# A minibinder for a charged helical face of a bAvd-like protein

The site on this bAvd-like domain-containing protein from Gammaproteobacteria poses a problem of mixed chemistry. Acidic and basic side chains flank a small patch of nonpolar surface, so a binder has to cover that patch while meeting opposite charges on either side.

Target sequence: MSHDAMNHVQGRGSAPRQHLRPFEAMLTKLEELDDYTHIALTRSNYPKAERHLLTADTRQCLDKILRLTLTAWKRHHKKTTLSELDVEIEVFRHLVRKAERFQYITPKRYKVWSEHINELGRMLGGWLRSQK

Starting 94-residue minibinder: MAARRAAALGEIEEFIEELERLIETDDLDDEEIDRFLLLIMRMKGILERNGSESDRYSFFDEIDEAIEGMSIEEQYYFLLDILKEFIRIFRRRQ

Modelled complex:
Amino acid sequence: MSHDAMNHVQGRGSAPRQHLRPFEAMLTKLEELDDYTHIALTRSNYPKAERHLLTADTRQCLDKILRLTLTAWKRHHKKTTLSELDVEIEVFRHLVRKAERFQYITPKRYKVWSEHINELGRMLGGWLRSQK
Amino acid sequence: MAARRAAALGEIEEFIEELERLIETDDLDDEEIDRFLLLIMRMKGILERNGSESDRYSFFDEIDEAIEGMSIEEQYYFLLDILKEFIRIFRRRQ
Repeated sequence: MSHDAMNHVQGRGSAPRQHLRPFEAMLTKLEELDDYTHIALTRSNYPKAERHLLTADTRQCLDKILRLTLTAWKRHHKKTTLSELDVEIEVFRHLVRKAERFQYITPKRYKVWSEHINELGRMLGGWLRSQK
Repeated sequence: MAARRAAALGEIEEFIEELERLIETDDLDDEEIDRFLLLIMRMKGILERNGSESDRYSFFDEIDEAIEGMSIEEQYYFLLDILKEFIRIFRRRQ
């Protein structure tokens, strides 16, 4: 979990009635996915040829997910950005499934990685529901 | 910061109990190590004032490199020792 991202969000001061819980929940789960992805990419059997291909694509997809999450947080009208975020999460899921298809990761690692992705998807669903 | 350390102590204690159970039952699985490494990364982030991602990942990389040459049983004991050291550190900081 990245303290810097959480501290930045927490420094804004909350209204007494309602807080921006969906963004904070999303960011927390994204940081967990990011950390697990580092473990999975490091400890799994990706061929060196994939370093600039599948491995790089996977890390770049996470970076884009973070950028979209922060963009949605800052925008007044969030619907388009959250829709793009939903698509990018599915792209990430596809990249992980590809690693499983190519047997770069074990079935158990695929299951755990997928659950982290599922948790992120659930946070996005909650964020969408918290919209008007 | 003190509240996060108190919660972390409880979680570390739970993981130590689980790790000891796995060792005792000889239920040693390389992918279970991922769970303990993830906890260790989180604990490192709590110790650092800014919780730098670079520091967490560098710490993980050092541990992963160190355990690569160990038997799975040695890896479990190594991780157990790290968790116990985190307990000592968190308890000493007041």

All structures and binding changes described here are computed predictions, not measurements.

The starting binder approaches with helices 2 and 3. Its Leu38, Met41 and Phe60 gather around target Ile39, its Asp34 and Asp64 pair with target Arg43, and its Arg56 and Tyr57 engage target Asp35. Each trial is compared with the parent, the best design up to that point.

## The rim and the outer scaffold

Trial 1 combines p.Arg4His, p.Asp30Glu, p.Gly45Ala and p.Arg56Gln, and the modelled complex weakens sharply. No reliable binding mode emerges. Of these binder positions, only Arg56 has a firm contact in the parent, a salt bridge to target Asp35. Neutralizing it is a plausible cause, though the mutations cannot be separated.

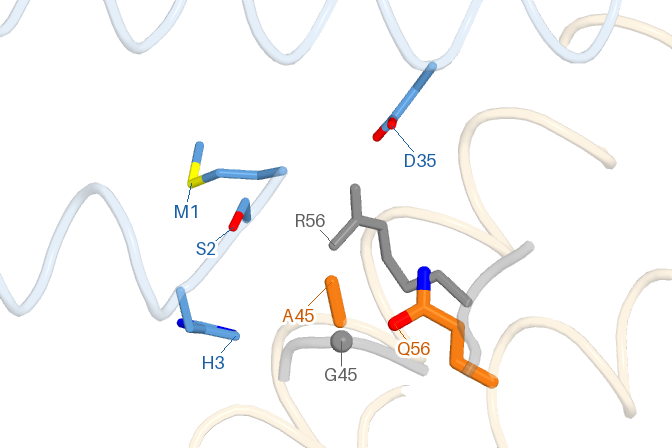
Binder p.Arg56Gln and p.Gly45Ala, laid onto the parent's pose near target Met1, Ser2, His3 and Asp35, with old side chains gray, new ones orange and target residues blue. Dashes in these pictures mark polar contacts in a single prediction; a bond that most other predictions lack is treated as absent in the text.

In trial 2, p.Asp30Trp, p.Asn50Lys, p.Arg56Tyr and p.Ile67Asp seem, in the model, to strongly disfavor complex formation. The binder's placement becomes uncertain. Target Asp35 again loses its positive partner, while binder Asp30 and Ile67, which only graze target Arg43 in the parent, change character completely. The starting design remains the parent.

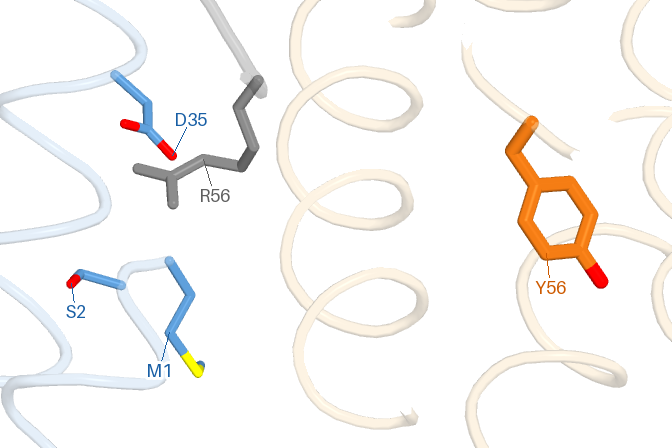
Binder p.Arg56Tyr, laid onto the parent's pose near target Met1, Ser2 and Asp35.

In trial 3, p.Ala7Glu and p.Asp26Gly are predicted to strengthen binding. Neither binder position, one in helix 1 and one in a loop, holds a steady target contact before or after, so direct contacts do not explain the gain. Both mutations are carried forward, and in this new parent binder Asp30 forms a salt bridge with target Arg43.

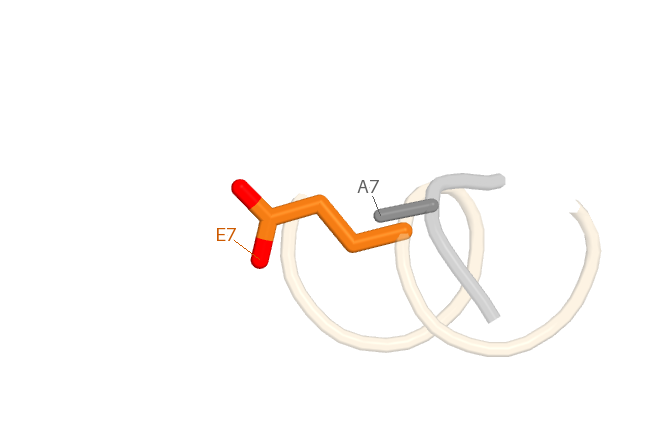
Binder p.Ala7Glu, with no target residue close enough to draw.

## The central patch and its acidic border

Trial 4 introduces p.Tyr57Arg, which is expected to leave affinity about the same. Binder Tyr57 hydrogen-bonds to target Asp34 and Asp35 and lies against them and His38. Arginine keeps the His38 contact and makes a salt bridge to target Asp34, but brings its charge close to target Arg59. The gains and costs may cancel, and tyrosine stays.

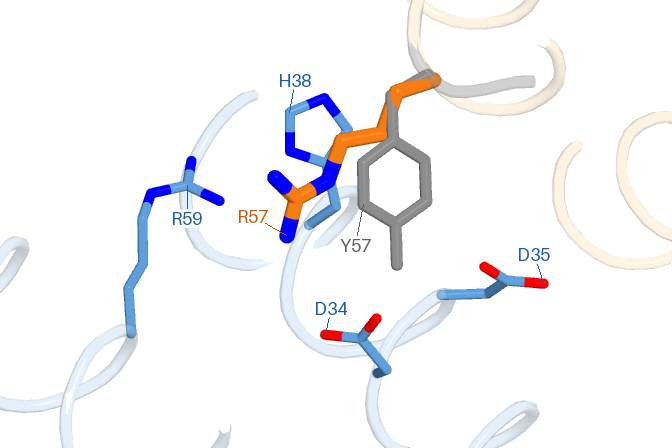
Binder p.Tyr57Arg beside target Asp34, Asp35, His38 and Arg59.

For trial 5, p.Glu53Asn with p.Phe60Leu, the predicted binding verdict is much worse. The model finds no dependable pose. Binder Glu53 sits near the like-charged target Asp34, so removing its charge looks harmless. Suspicion falls on binder Phe60, whose ring spans target His38, Ile39, Thr42 and Arg43, a surface that leucine may be too small to cover.

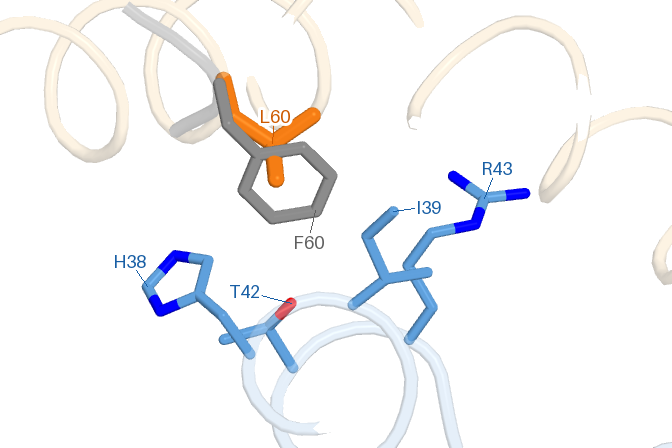
Binder p.Phe60Leu beside target His38, Ile39, Thr42 and Arg43.

The trial 6 variant, p.Glu31Met with p.Met41Lys, is dropped, with far weaker predicted binding and no settled pose. In the parent, binder Glu31 rests on target Val112 and binder Met41 on target Asp35 and Ile39. Lysine might look like a partner for Asp35, but burying its charge beside an isoleucine could be costly. Losing the Glu31 charge may also contribute.

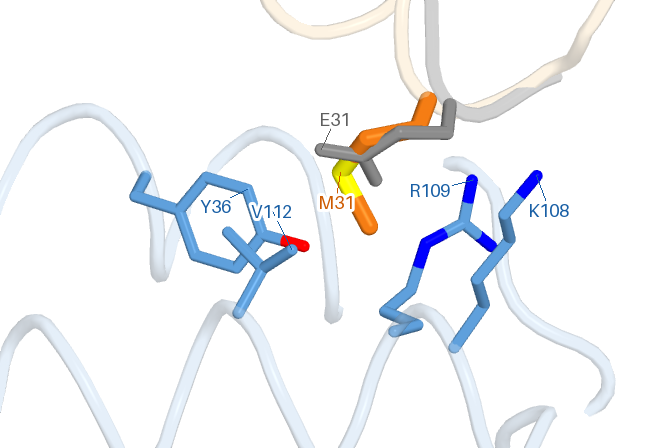
Binder p.Glu31Met, laid onto the parent's pose near target Tyr36, Lys108, Arg109 and Val112.

In trial 7, owing to p.Arg56Gly alone, the modelled complex weakens. Glycine gives up both the salt bridge and the packing against target Asp35. Binder Leu38 also loses touch with target Tyr36, and binder Tyr57 loses its hydrogen bond to the backbone of target Asp34. The arginine appears to steady its neighbors, although glycine may also loosen helix 3. Arg56 is retained.

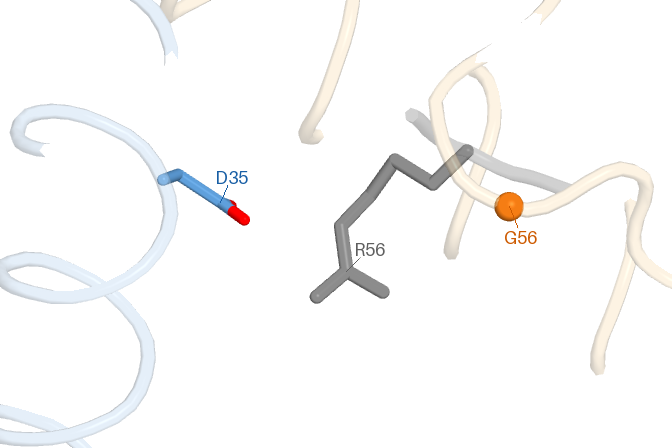
Binder p.Arg56Gly beside target Asp35.

In trial 8, p.Leu38Met and p.Tyr57Asp seem to disfavor the predicted complex relative to the parent. Binder Met38 keeps the leucine's contacts with target Asp35, Tyr36 and Ile39 and reaches target Glu32, while binder Glu31 gains a salt bridge to target Lys108. Binder Asp57 still touches target His38, but trades the tyrosine's hydrogen bonds for a like charge near target Asp35. That repulsion is the likelier liability, and neither mutation is kept.

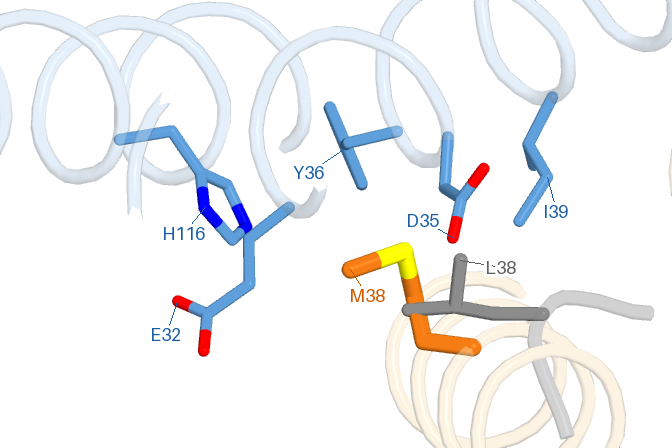
Binder p.Leu38Met among target Glu32, Asp35, Tyr36, Ile39 and His116.

## The basic flank and neighboring packing

In trial 9, p.Asp30Gly, p.Ile33Arg, p.Arg42Ser and p.Tyr57Phe are predicted to weaken binding severely. No trustworthy pose remains. Target Arg43 loses its salt-bridge partner at binder position 30 and faces a possible like charge at 33, while binder Phe57 lacks the hydroxyl for bonding to the target's aspartates. Any of these could contribute.

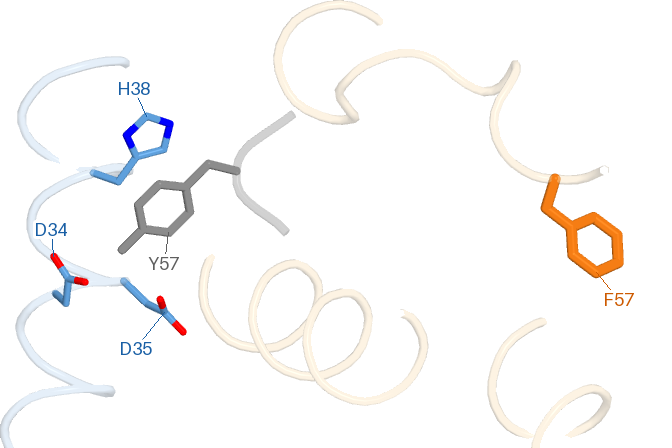
Binder p.Tyr57Phe, laid onto the parent's pose near target Asp34, Asp35 and His38.

Trial 10 pairs p.Asp34Gln with p.Leu37Glu, which is expected to lower affinity greatly. The binder has no clear docking position. In the parent, binder Asp34 bridges target Arg43 and Arg109 and touches Ile39, while binder Leu37 lies against Arg43. Moving the negative charge one helical turn along evidently fails to replace that arrangement.

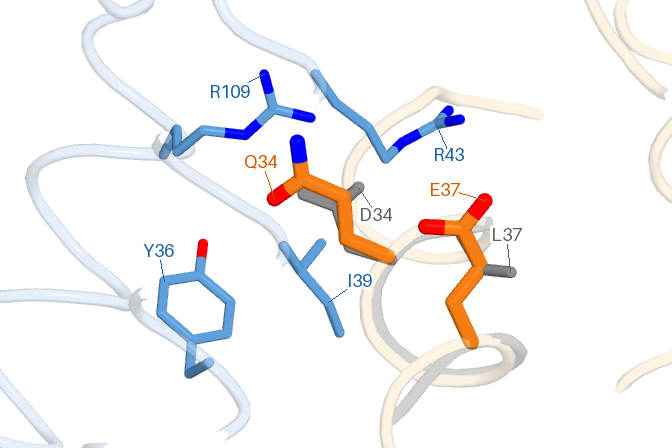
Binder p.Asp34Gln and p.Leu37Glu, laid onto the parent's pose near target Tyr36, Ile39, Arg43 and Arg109.

For trial 11, with p.Asp34Asn, p.Leu37Lys, p.Tyr57Phe and p.Asp64Ser, the computed verdict is much worse binding. The pose is again unresolved. The binder surrenders the salt bridges from Asp34 and Asp64 to target Arg43 and places a lysine beside that arginine. This charge mismatch is a reasonable explanation, though the Tyr57 hydroxyl disappears too.

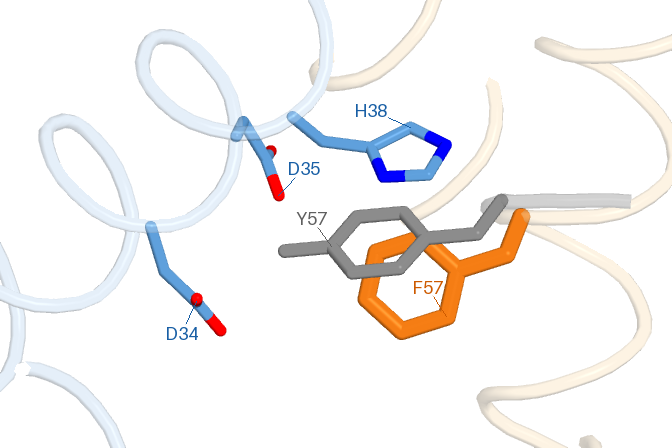
Binder p.Tyr57Phe, laid onto the parent's pose beside target Asp34, Asp35 and His38.

The trial 12 variant, p.Met41His, is predicted to bind far worse and is set aside. This mutation alone leaves the model without a credible pose. Binder Met41 fits against target Asp35 and Ile39 with a flexible, nonpolar chain that a rigid, polar ring probably cannot imitate. The same need for nonpolar packing would account for the lysine variant in trial 6.

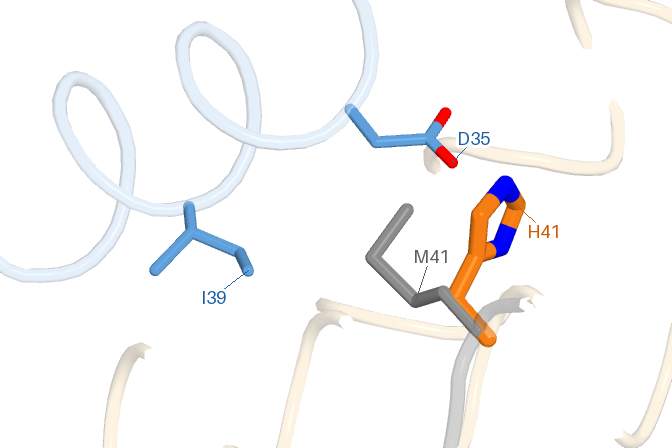
Binder p.Met41His, laid onto the parent's pose near target Asp35 and Ile39.

In trial 13, with p.Leu37Trp and p.Phe60Asp, the modelled complex weakens drastically. No convincing arrangement is found. Binder Leu37 and Phe60 both lean on target Arg43 in the parent. Tryptophan may crowd that space, and aspartate, though complementary to arginine in charge, cannot supply the ring's broad cover over target His38, Ile39 and Thr42.

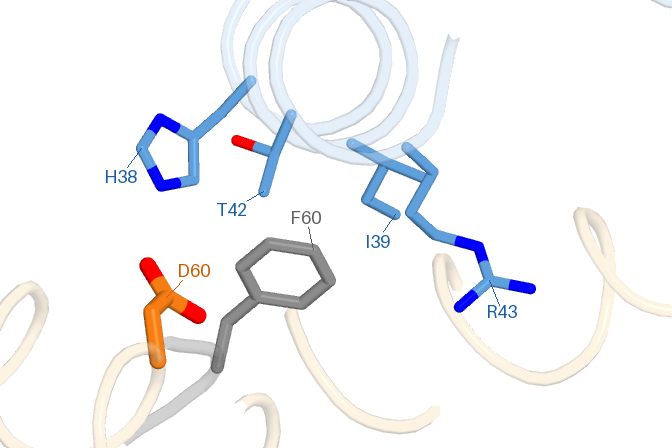
Binder p.Phe60Asp, laid onto the parent's pose near target His38, Ile39, Thr42 and Arg43.

## Polar contacts around the patch

In trial 14, p.Asp30Glu and p.Arg56Gln, both seen in trial 1, seem to strongly disfavor the computed complex. Binder Glu30 preserves the salt bridge to target Arg43, but binder Gln56 only brushes target Asp35, and binder Leu38 loses target Tyr36. The missing positive charge fits every position 56 variant. Still, this loss exceeds that of glycine alone, so the longer Glu30 may carry its own cost.

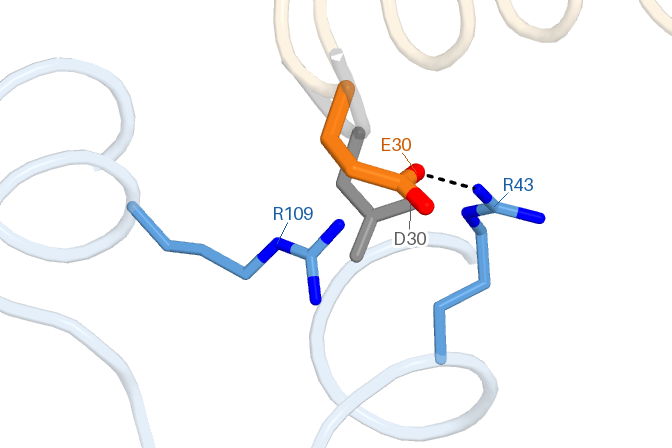
Binder p.Asp30Glu beside target Arg43 and Arg109.

In trial 15, p.Glu31Gln and p.Tyr57Asn are predicted to weaken binding greatly. The model cannot place the binder with confidence. Binder Glu31, resting on target Val112, loses its charge, and asparagine may be too short to reproduce the binder tyrosine's contacts with target Asp34, Asp35 and His38. A need for reach at 57 would fit the tolerance of arginine there.

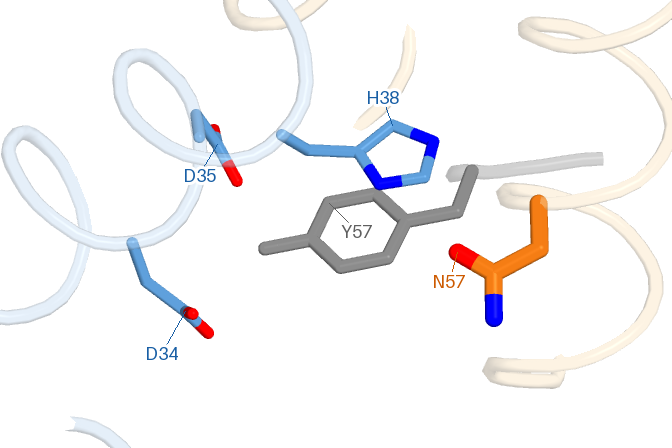
Binder p.Tyr57Asn, laid onto the parent's pose near target Asp34, Asp35 and His38.

Trial 16 makes the single mutation p.Glu53Arg, which is expected to raise affinity. Binder Glu53 sits uncomfortably close to target Asp34, whereas Arg53 forms salt bridges with both that residue and target Asp63. Binder Tyr57 gives up its contacts with target Asp35 and its bond to the target Asp34 backbone, but turning repulsion into attraction apparently outweighs this. The variant becomes the parent.

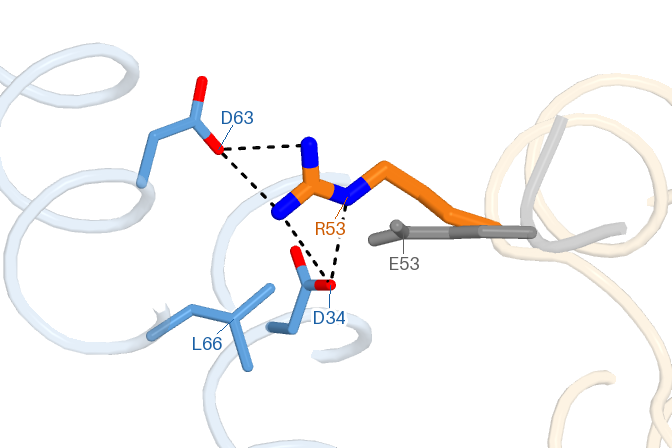
Binder p.Glu53Arg beside target Asp34, Asp63 and Leu66.

For trial 17, combining p.Arg42Lys, p.Arg49Pro, p.Ser71Thr and p.Gln75Val, the predicted verdict is improved binding. Binder Lys42 only skims target Asp35, and the other new residues make no steady target contact. Elsewhere, binder Asp30 adds a backbone hydrogen bond with target Arg43, and binder Glu31 leaves target Val112 to bond with Thr106 and lie against Lys108. Binder Arg56 loses its packing on target Asp35 but keeps the salt bridge. The benefit looks indirect and cannot be assigned to one mutation, and all four are carried forward.

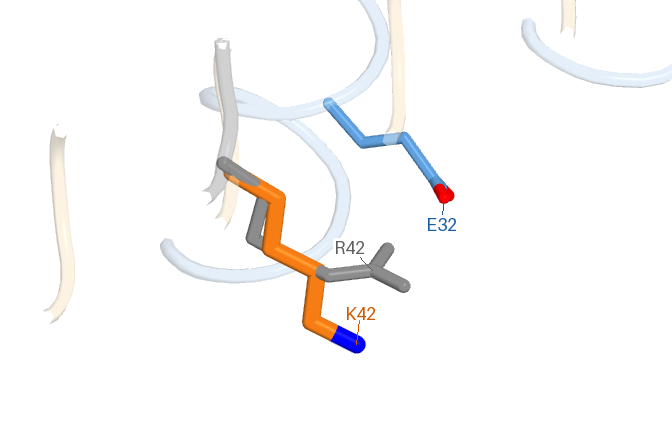
Binder p.Arg42Lys near target Glu32.

The trial 18 variant, with p.Glu31Gln, p.Leu37Val, p.Tyr57Phe and p.Phe60Asn, is predicted to bind far worse and is dropped. Binder Asn60 hydrogen-bonds to target Thr42 and still touches Arg43, but uncovers His38 and Ile39. Binder Val37 shifts from target Arg43 to Ile39. Binder Phe57 keeps packing and gains a backbone bond with target His38, but loses the bond to target Asp34. Binder Gln31 loses target Thr106, and the salt bridges from binder Asp30 and Glu32 to target Arg43 and Lys108, respectively, vanish. The damage appears to span both the center and the basic flank.

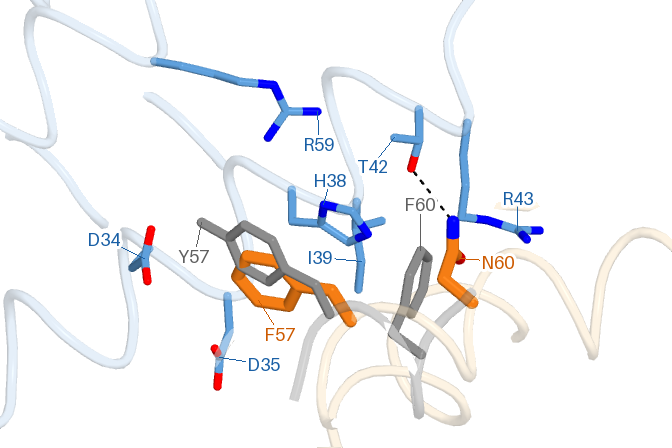
Binder p.Phe60Asn and p.Tyr57Phe among target Asp34, Asp35, His38, Ile39, Thr42, Arg43 and Arg59.

In trial 19, owing to p.Asp61Asn and p.Asp64Ile, the modelled complex weakens. Binder Asn61 scarcely reaches target His38, to which the aspartate hydrogen-bonds. Binder Ile64 still lies against target Arg43 but cannot form the salt bridge. A new contact between binder Leu37 and target Ile39 does not appear to compensate, and the parent stands.

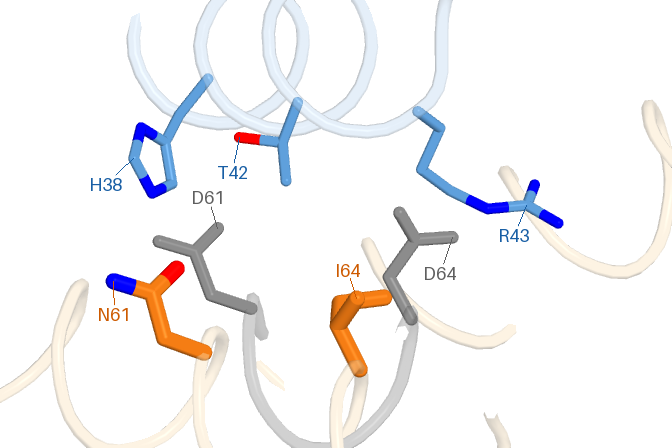
Binder p.Asp64Ile and p.Asp61Asn beside target His38, Thr42 and Arg43.

## What the target asks of a binder

The best design comes from trial 17 and carries p.Ala7Glu, p.Asp26Gly, p.Arg42Lys, p.Arg49Pro, p.Glu53Arg, p.Ser71Thr and p.Gln75Val. It is predicted to bind far better than the start, with a confidently modelled interface.

Final sequence: MAARRAEALGEIEEFIEELERLIETGDLDDEEIDRFLLLIMKMKGILEPNGSRSDRYSFFDEIDEAIEGMTIEEVYYFLLDILKEFIRIFRRRQ

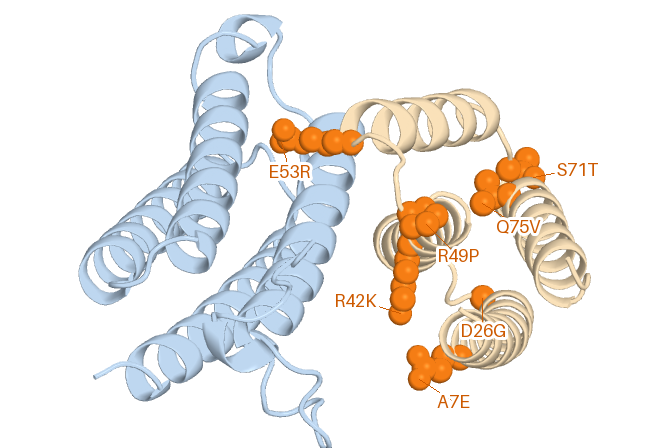
The final complex, with the target pale blue, the binder pale orange and side chains that differ from the start as orange spheres.

The predictions favor a nonpolar center around target Ile39, formed by binder Leu38, Met41 and Phe60, with Leu37 against target Arg43. The evidence is most direct for Met41, since the others change only in combination.

Toward the target's acidic border of Asp34, Asp35 and Asp63, the predictions favor arginines at binder positions 53 and 56, each supported by a single mutation. Position 57 seems to suit a long hydrogen-bond donor, either tyrosine or arginine.

Toward target Arg43, Lys108 and Arg109, the favored designs keep binder acids at 29 to 32, 34 and 64, along with Asp61 for target His38, although none is tested alone. Positions away from the interface can also help, for reasons the contacts leave unclear.

The predictions argue against polar side chains in the center, a smaller residue at binder position 60, acids facing the target's aspartates, and neutral replacements for the residues that pair with target Asp35 and Arg43.